Scientist: The most distinctive residue of this site is an arginine on a loop just past two glycines, one of several arginines in a strongly basic patch. The target is a DUF2218 domain-containing protein from Gammaproteobacteria, possibly just one domain of it.

Its sequence is: MKTLKAHVSTPHGERYIARLCRHFSHKIPATWEGTRGEIHFDMGTCKLEANETALLLRAEAENGENVQTVADVTGSHLERFAAGGREGEKLTVAWAP

The starting binder is an antibody Fv, numbered sequentially along each chain: VH: DVQLQESGPSLVKPSQTLSLTCSVTGDSIAKGYWSWIRKFPGNRLEYMGYVDEYGSSIYNPSLKSRISITRDTSKNQYYLDLNSVTTEDTATYYCANYDLIYWGQGTLVTVSA VL: DIVLTQSPATLSVTPGNSVSLSCRASQSVSDYLHWYQQKSHESPRLLIKYTDVLVSGIPSRFSGSGSGTDFTLSINSVETEDFGMYFCQQDYDWPFTFGGGTKLEIK

Structure prediction before any mutation:
């Protein structure tokens, strides 16, 4: 099991969790409730958690290539939704082991 | 700035395949989601489907067996194929980004014998 | 599918007067409700996103309000350039859907 994590400073994490999970849910399994969410890609899982100041992302997969794909897909969608969304927020998602 | 332009035939016969091309300039289609919308006579709009940044397509269930949306990132183009058309598919077809901020000019396609 | 019902179908107004256009959703769309203007021979133009966020470059006489299932587009002091079709659109749930439109015309 390989893991990548990201800490994104934002007060809007709960909204982004709902936006991300709803977006994916018509294509792949995704669930969310309150400040938590999960997206189950074919190659791995991304777990999401928000608090008042941050959105925490955890990508998990069986190998490094797959965990990087989960991280890249989730991160790029978050950046796009934040920039184009209600808040118009420019986010940079940086991943670390 | 992002610009989209539809191209293809304006007349298609029933039972044939309607094929349209959207040419995109000012941004790479590889990094976004790209959609097809149509407007019927009488002003009803339908979100037909989109292709994502990985080339996977998601379709309106009303069209699932007839629609294909594909792309060619080397040409910066994406495509609509609508099979087995009838006169009820007569509409103005628009390409647009997923969030419907950038639209093409639209192309009227008439399905008639 | 989420059905968006727009009313009235046609609204006749004298320039300078104010109007409100209604959009009702068959189920909650939260604030994921957007408003478009389409003039004759043009593509739709986004006016308001997320219920009440005015898009850059759109005149401030346009505003949006509502939540959940009931939404309103307001145009304060209609100008001659505002005549045309207005559509609401939801992207809360797939498939994304549009309202049937309101035609704004000169009285």
């Amino acid at each position: 099991m390989k893991t990548l994590k990201a800490h994104v400073s934002t007060p809007h994490g709960e909204r982004y969790i709902a936006r991300l999970c709803r977006h994916f849910s018509h294509k792949i399994p995704a669930t969310w409730e309150g400040t938590r969410g999960e997206i189950h890609f074919d190659m791995g899982t991304c777990k999401l958690e928000a608090n008042e100041t941050a959105l925490l992302l955890r990508a998990e997969a069986e190998n490094g290539e797959n965990v990087q794909t989960v991280a890249d897909v989730t991160g790029s969608h978050l950046e796009r939704f934040a920039a184009g969304g209600r808040e118009g927020e420019k986010l940079t998602v940086a991943w670390a082991p | 700035d992002v610009q989209l332009q539809e191209s293809g035939p304006s007349l298609v016969k029933p039972s044939q395949t309607l094929s349209l091309t959207c040419s995109v300039t000012g941004d790479s289609i590889a990094k976004g989601y790209w959609s097809w919308i149509r407007k019927f006579p009488g002003n009803r709009l339908e979100y037909m489907g989109y292709v994502d940044e990985y080339g996977s397509s998601i379709y309106n269930p009303s069209l699932k067996s007839r629609i294909s949306i594909t792309r060619d990132t080397s040409k910066n183009q994406y495509y609509l194929d609508l099979n087995s058309v009838t006169t009820e598919d007569t509409a103005t077809y628009y390409c647009a980004n997923y969030d419907l901020i950038y639209w093409g000019q639209g192309t009227l396609v008439t399905v008639s014998a | 599918d989420i059905v968006l019902t727009q009313s009235p179908a046609t609204l006749s107004v004298t320039p300078g007067n104010s109007v409100s256009l209604s959009c009702r959703a068959s189920q909650s769309v939260s604030d994921y409700l957007h408003w478009y203007q389409q003039k004759s021979h043009e593509s739709p133009r986004l006016l308001i996103k997320y219920t009440d966020v005015l898009v850059s470059g759109i005149p401030s006489r346009f505003s949006g309000s509502g939540s959940g299932t009931d939404f309103t587009l307001s145009i304060n002091s209609v100008e001659t350039e505002d005549f045309g079709m207005y559509f609401c659109q939801q992207d809360y749930d797939w498939p994304f859907t549009f309202g049937g439109g309101t035609k704004l015309e000169i009285k």

Colleague: That arginine is the target's R86, and the rest of the site is mostly helical. VL faces R15, R19, R22 and R86, while VH faces H23, K27 and the helix carrying V73, H77 and R80. All the structures and outcomes here are a model's predictions, not laboratory measurements.

Scientist: What does VH D52R, in CDR-H2, do?

Colleague: Predicted binding is far weaker. D52 forms a salt bridge with the target's K27, whereas the mutant has no reliable pose. Placing a positive charge opposite a lysine probably turns attraction into repulsion.

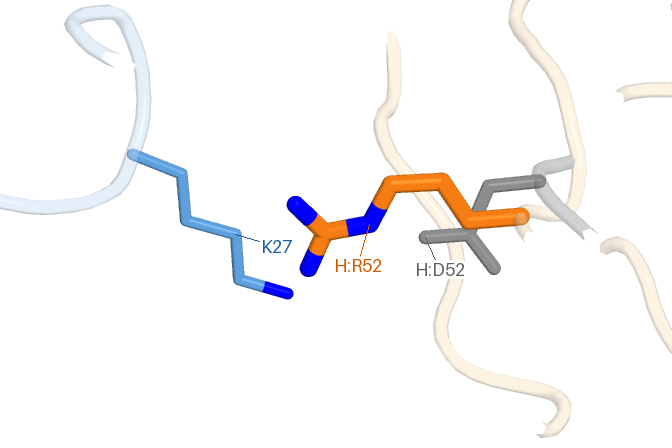
VH D52R beside the target's K27, with the old side chain gray, the new one orange and target residues blue. Only one of the repeated predictions is pictured each time, with dashes for its possible hydrogen bonds; a bond that most other predictions lack is treated as absent in the text.

Scientist: And VL D31F in CDR-L1, together with VL V53F in CDR-L2?

Colleague: Predicted affinity decreases sharply. D31 pairs with the target's R15 and R86, and V53 rests against R86. The mutant cannot be placed with confidence. Lost charge pairing or added bulk could be responsible, and the two substitutions can't be separated.

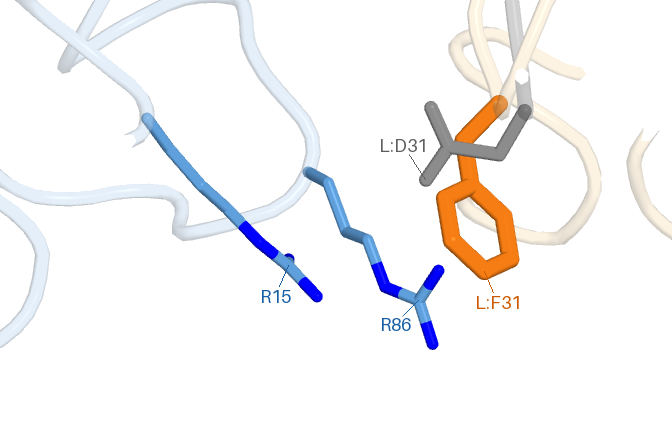
VL D31F with the target's R15 and R86.

Scientist: How does VH S56D, in CDR-H2, fare?

Colleague: It is inferior to the starting design by the score. Neither serine nor aspartate holds a steady contact with the target, so the contacts don't explain why.

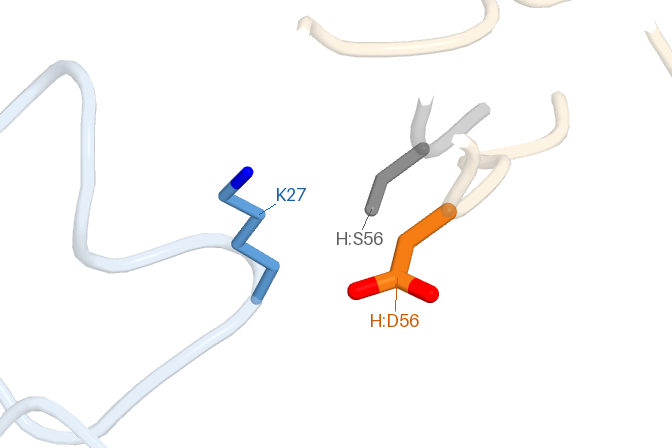
VH S56D near the target's K27.

Scientist: What about VH Y33M, in CDR-H1?

Colleague: Predicted binding is stronger, making this the best design so far. The tyrosine lies against the target's H23, H77 and R80 and hydrogen-bonds to H77. Methionine keeps only the H23 contact, while VH E53 picks up a hydrogen bond to H77. A slimmer, flexible side chain may let its neighbors settle better.

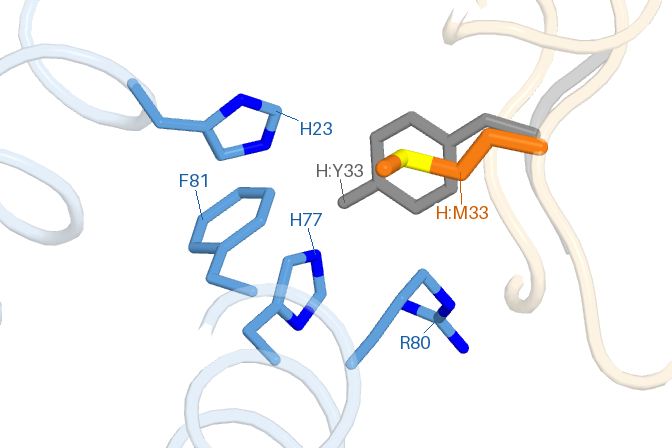
VH Y33M among the target's H23, H77, R80 and F81.

Scientist: With M33 in place, what does VH S57T do in CDR-H2?

Colleague: Predicted affinity is about the same. Both small side chains only graze the target's K27, and the bond from VH E53 to H77 disappears at no evident cost. The substitution isn't carried forward.

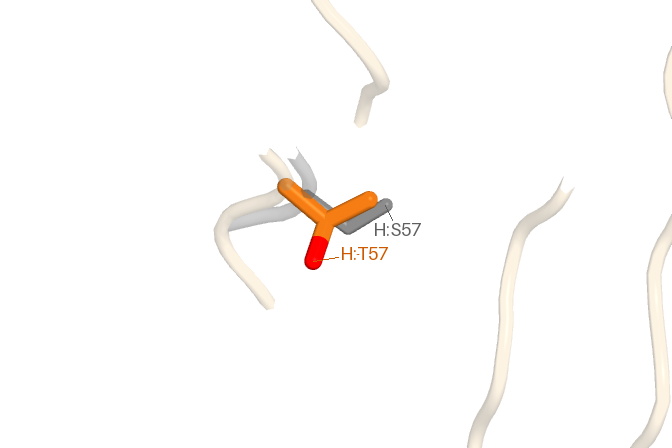
VH S57T, with no target residue close enough to be drawn.

Scientist: Suppose VH Y54F and VH S57W come together in that loop.

Colleague: The mutant is superior by the score and becomes the best design so far. Y54 touches just V73 on the target, but F54 lies across D72, V73, S76 and H77. Shedding the hydroxyl may let the ring sit closer to the helix. W57 makes a backbone hydrogen bond with K27.

Elsewhere, VH Y98 reaches F81, and VL Y50 and D93 bond to the G84 backbone and H26 respectively. The bonds from VH Y50 to H26 and VH E53 to H77 go. This mutant alone can't assign credit to either substitution.

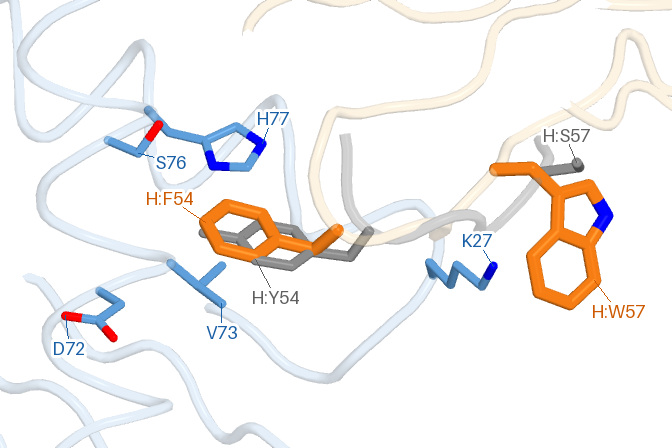
VH Y54F and S57W with the target's K27, D72, V73, S76 and H77.

Scientist: Building on M33, F54 and W57, what about VH G32N in CDR-H1?

Colleague: Predicted binding is essentially unchanged, so glycine stays. It only brushes the target's R80, whereas asparagine hydrogen-bonds to it. The new bond may merely repay the cost of displacing water.

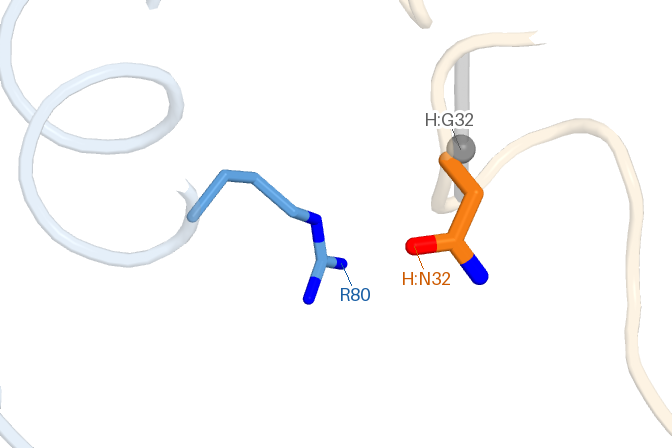
VH G32N beside the target's R80.

Scientist: And VH G32P?

Colleague: Predicted affinity decreases. Proline hardly reaches R80 either, and although VH Y50 regains its bond to H26, the nearby contacts suffer. VH M33, which leans on R80 in the best design so far, loses that contact, VH E53 loses its salt bridge to R80, and VH F54 leaves S76. Since asparagine is tolerated, proline's backbone constraint is the likely trouble.

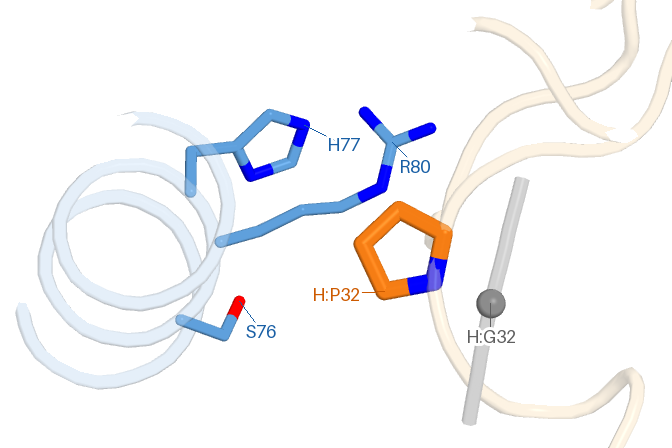
VH G32P with the target's S76, H77 and R80.

Scientist: What does VH S56D do in this newer background?

Colleague: It is far inferior by the score. Here S56 hydrogen-bonds to the target's K27, and aspartate turns that into a salt bridge. VL Y50 loses its bond to R19 and VL D93 its bond to H26, while VL D91 gains a backbone bond with R19. Aspartate is disfavored in both backgrounds, perhaps because the loop already carries the acidic D52 and E53.

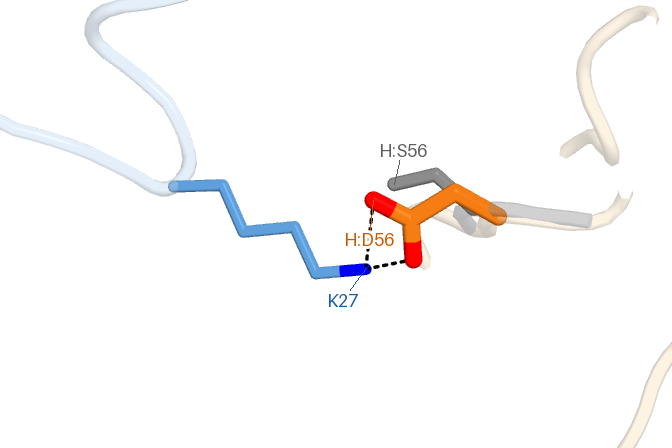
VH S56D with the target's K27.

Scientist: How about VH F54L?

Colleague: Predicted binding is weaker. Leucine keeps V73 but gives up D72, S76 and H77. VH E53 recovers its bond to H77, and VL Y50 loses its bond to G84. Hydrophobicity alone seems insufficient, as a branched side chain can't cover the helix like a flat ring.

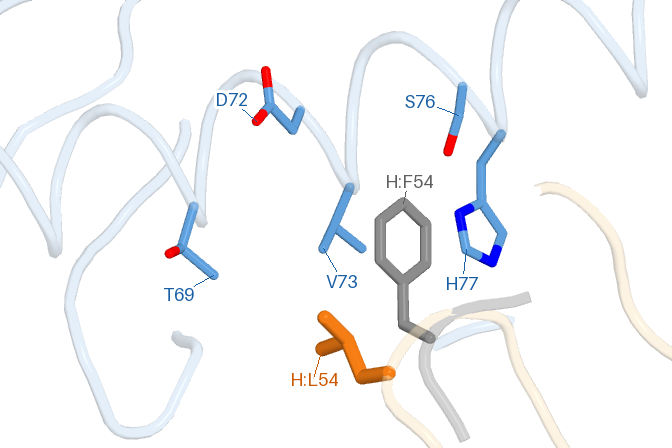
VH F54L with the target's T69, D72, V73, S76 and H77.

Scientist: What happens with VH W57T?

Colleague: The mutant is level with the best design so far by the score, and W57 stays. Threonine retains the backbone hydrogen bond with K27, so the large ring appears dispensable. That points to Y54F as the main source of the earlier paired gain.

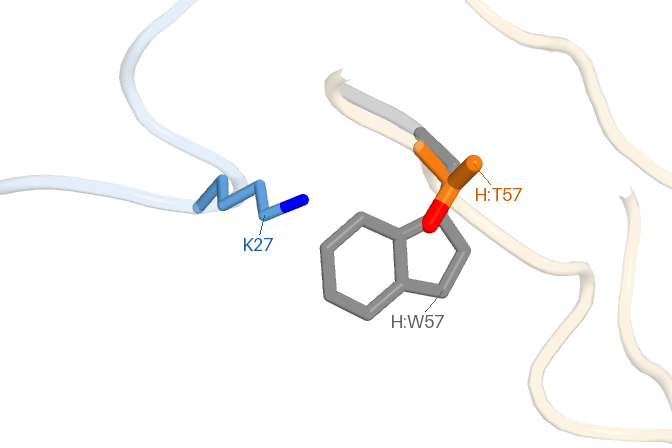
VH W57T beside the target's K27.

Scientist: And VH F54H combined with VH Y98E, in CDR-H3?

Colleague: Predicted affinity decreases. H54 touches only V73, and E98 trades tyrosine's packing on H23 and F81 for contact with R80, without forming a salt bridge. VH M33 also leaves R80, and VL Y50 leaves G84. Both new side chains are more polar and may suit these surfaces less well, but their shares are unknown.

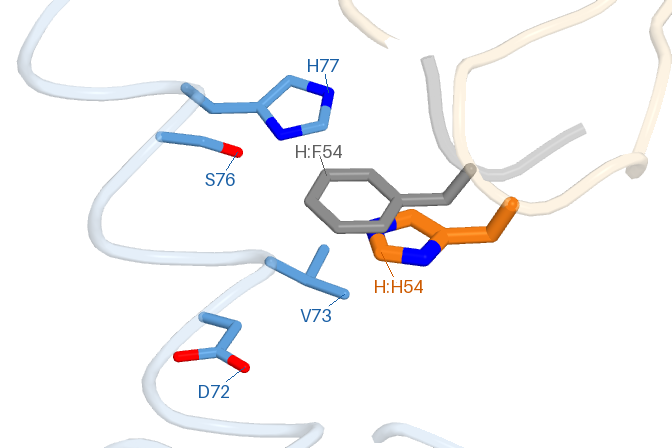
VH F54H with the target's D72, V73, S76 and H77.

Scientist: What about VL Y32S in CDR-L1 with VL Y92E in CDR-L3?

Colleague: Predicted binding is much weaker. Y32 lies against the target's R15 and R19, and serine holds neither. Y92 packs against R22 and hydrogen-bonds to it; glutamate stays there, with a backbone bond and a salt bridge. In VH, Y50 regains H26, but M33, F54 and Y98 lose R80, S76 and F81 respectively. Aromatic rings suit arginine's flat charged group, and one new ion pair apparently can't offset removing both.

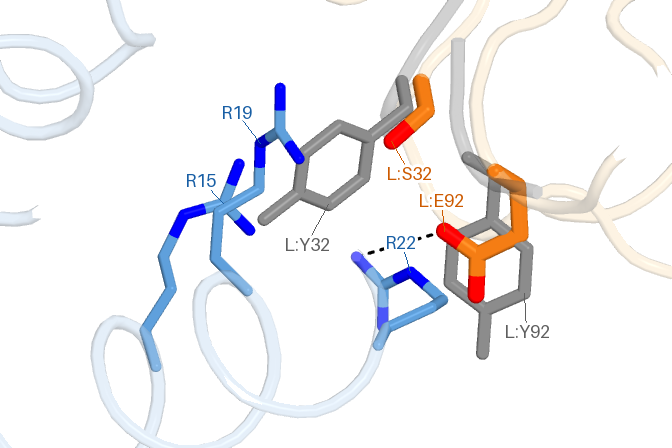
VL Y32S and Y92E with the target's R15, R19 and R22.

Scientist: How does VL Y50D, in CDR-L2, compare?

Colleague: Predicted affinity decreases greatly. The tyrosine hydrogen-bonds to R19 and the G84 backbone, packs along G85 and R86, and makes a backbone bond with R86. Aspartate loses G84 but stays on G85 and R86, adding a bond to the R86 backbone and a salt bridge to R19.

Across the interface, VH E53 lets go of S76 and R80 and bonds to H77, VH M33 leaves R80, and VH F54 reaches the target's F41 and M43. The short, charged side chain may pull the whole Fv into a poorer position.

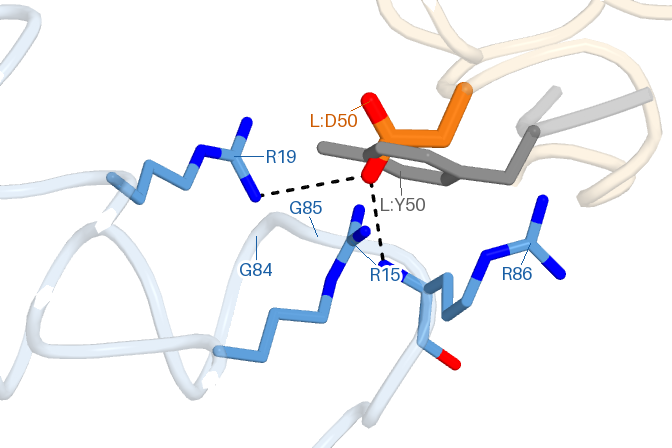
VL Y50D with the target's R15, R19, G84, G85 and R86.

Scientist: And VL Y50Q?

Colleague: Predicted binding is about as strong as before, so tyrosine stays. Glutamine also holds G85 and R86, adds a bond to the R86 backbone, and bonds to R15 in place of R19. VL K49 takes over the G84 bond, while VH Y98 loses F81 and VL D93 loses H26. A ring seems optional here, which suggests that aspartate's problem is its charge or short reach.

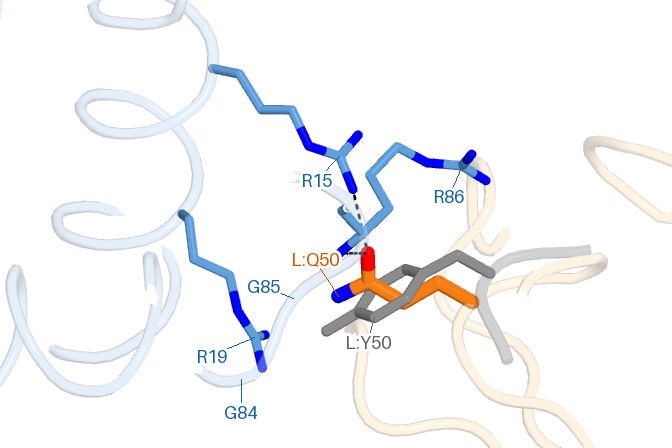
VL Y50Q with the target's R15, R19, G84, G85 and R86.

Scientist: What of VH Y50I with VH F54A, both in CDR-H2?

Colleague: By the score, that mutant is greatly inferior. VH Y50 rests on the target's H23 and F54 spans the helix, but neither replacement keeps a lasting contact. VL Y50 also loses R19, as VL D91 gains a backbone bond with it. Lost packing is the likely cause, though the two substitutions' effects can't be divided.

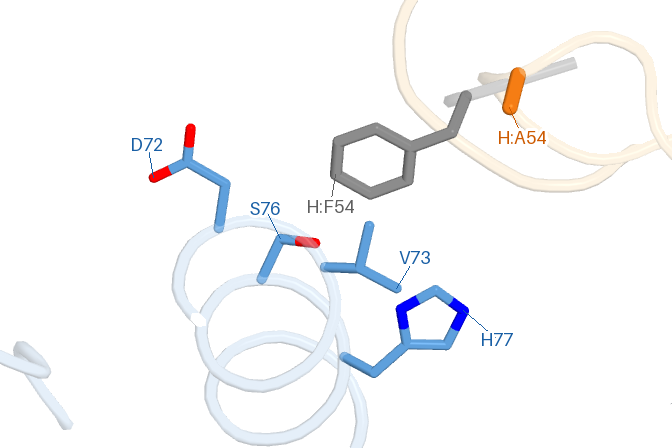
VH F54A with the target's D72, V73, S76 and H77.

Scientist: What does VL Y92L do?

Colleague: Predicted affinity decreases. Leucine still touches the target's R22 but cannot make tyrosine's hydrogen bond. The bonds from VL Y50 to G84 and VL D93 to H26 also vanish. R22 seems to prefer a partner offering both a ring and a polar tip.

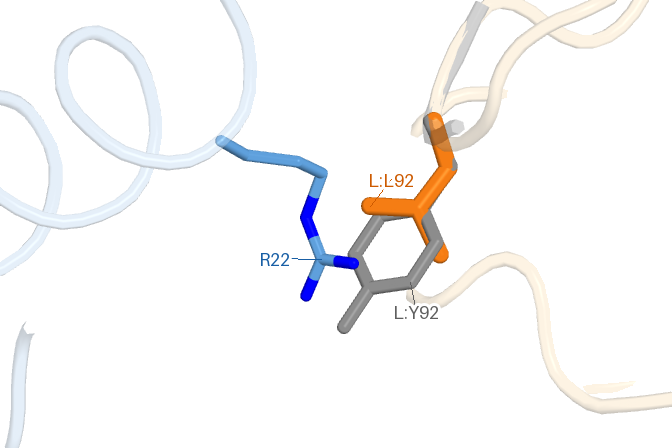
VL Y92L beside the target's R22.

Scientist: Which design comes out best overall?

Colleague: The one carrying VH Y33M, Y54F and S57W, with VL unchanged. Its predicted binding is far stronger than the starting design's, and its interface is modelled with confidence.

Its sequence is: VH: DVQLQESGPSLVKPSQTLSLTCSVTGDSIAKGMWSWIRKFPGNRLEYMGYVDEFGSWIYNPSLKSRISITRDTSKNQYYLDLNSVTTEDTATYYCANYDLIYWGQGTLVTVSA VL: DIVLTQSPATLSVTPGNSVSLSCRASQSVSDYLHWYQQKSHESPRLLIKYTDVLVSGIPSRFSGSGSGTDFTLSINSVETEDFGMYFCQQDYDWPFTFGGGTKLEIK

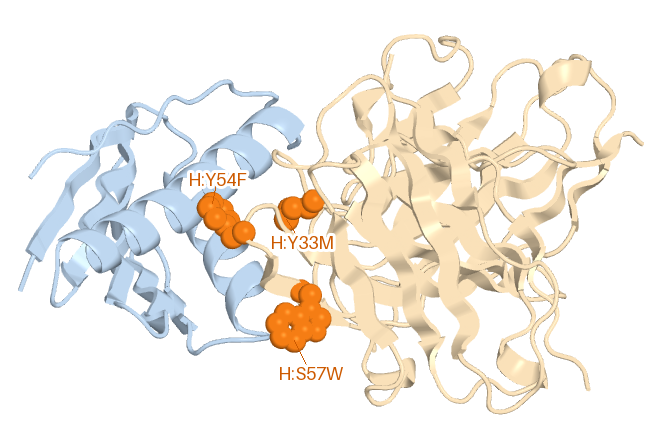
The whole final complex, with the target pale blue, the binder pale orange and the side chains that differ from the start as orange spheres.

Scientist: So what does this target want from a binder?

Colleague: In VH, the predictions favor phenylalanine at 54 across the target's D72, V73, S76 and H77, and methionine at 33 against R80 and F81. E53 pairs with R80, and Y50 and Y98 rest on H23. Position 57 accepts threonine or tryptophan.

In VL, the favored design meets the arginines with acids and rings: D31 at R15 and R86, D52 at R86, D91 at R19, Y32 along R15 and R19, and Y92 on R22. Position 50 takes tyrosine or glutamine against G85 and R86. Several of these roles rest only on modelled contacts or paired substitutions.

The predictions disfavor arginine at VH 52, proline at VH 32, and leucine at VH 54 or VL 92. They also disfavor aspartate at VH 56 and VL 50, even where it forms a salt bridge. Basic as this site is, they favor keeping the existing acids and improving the packing over adding more negative charge.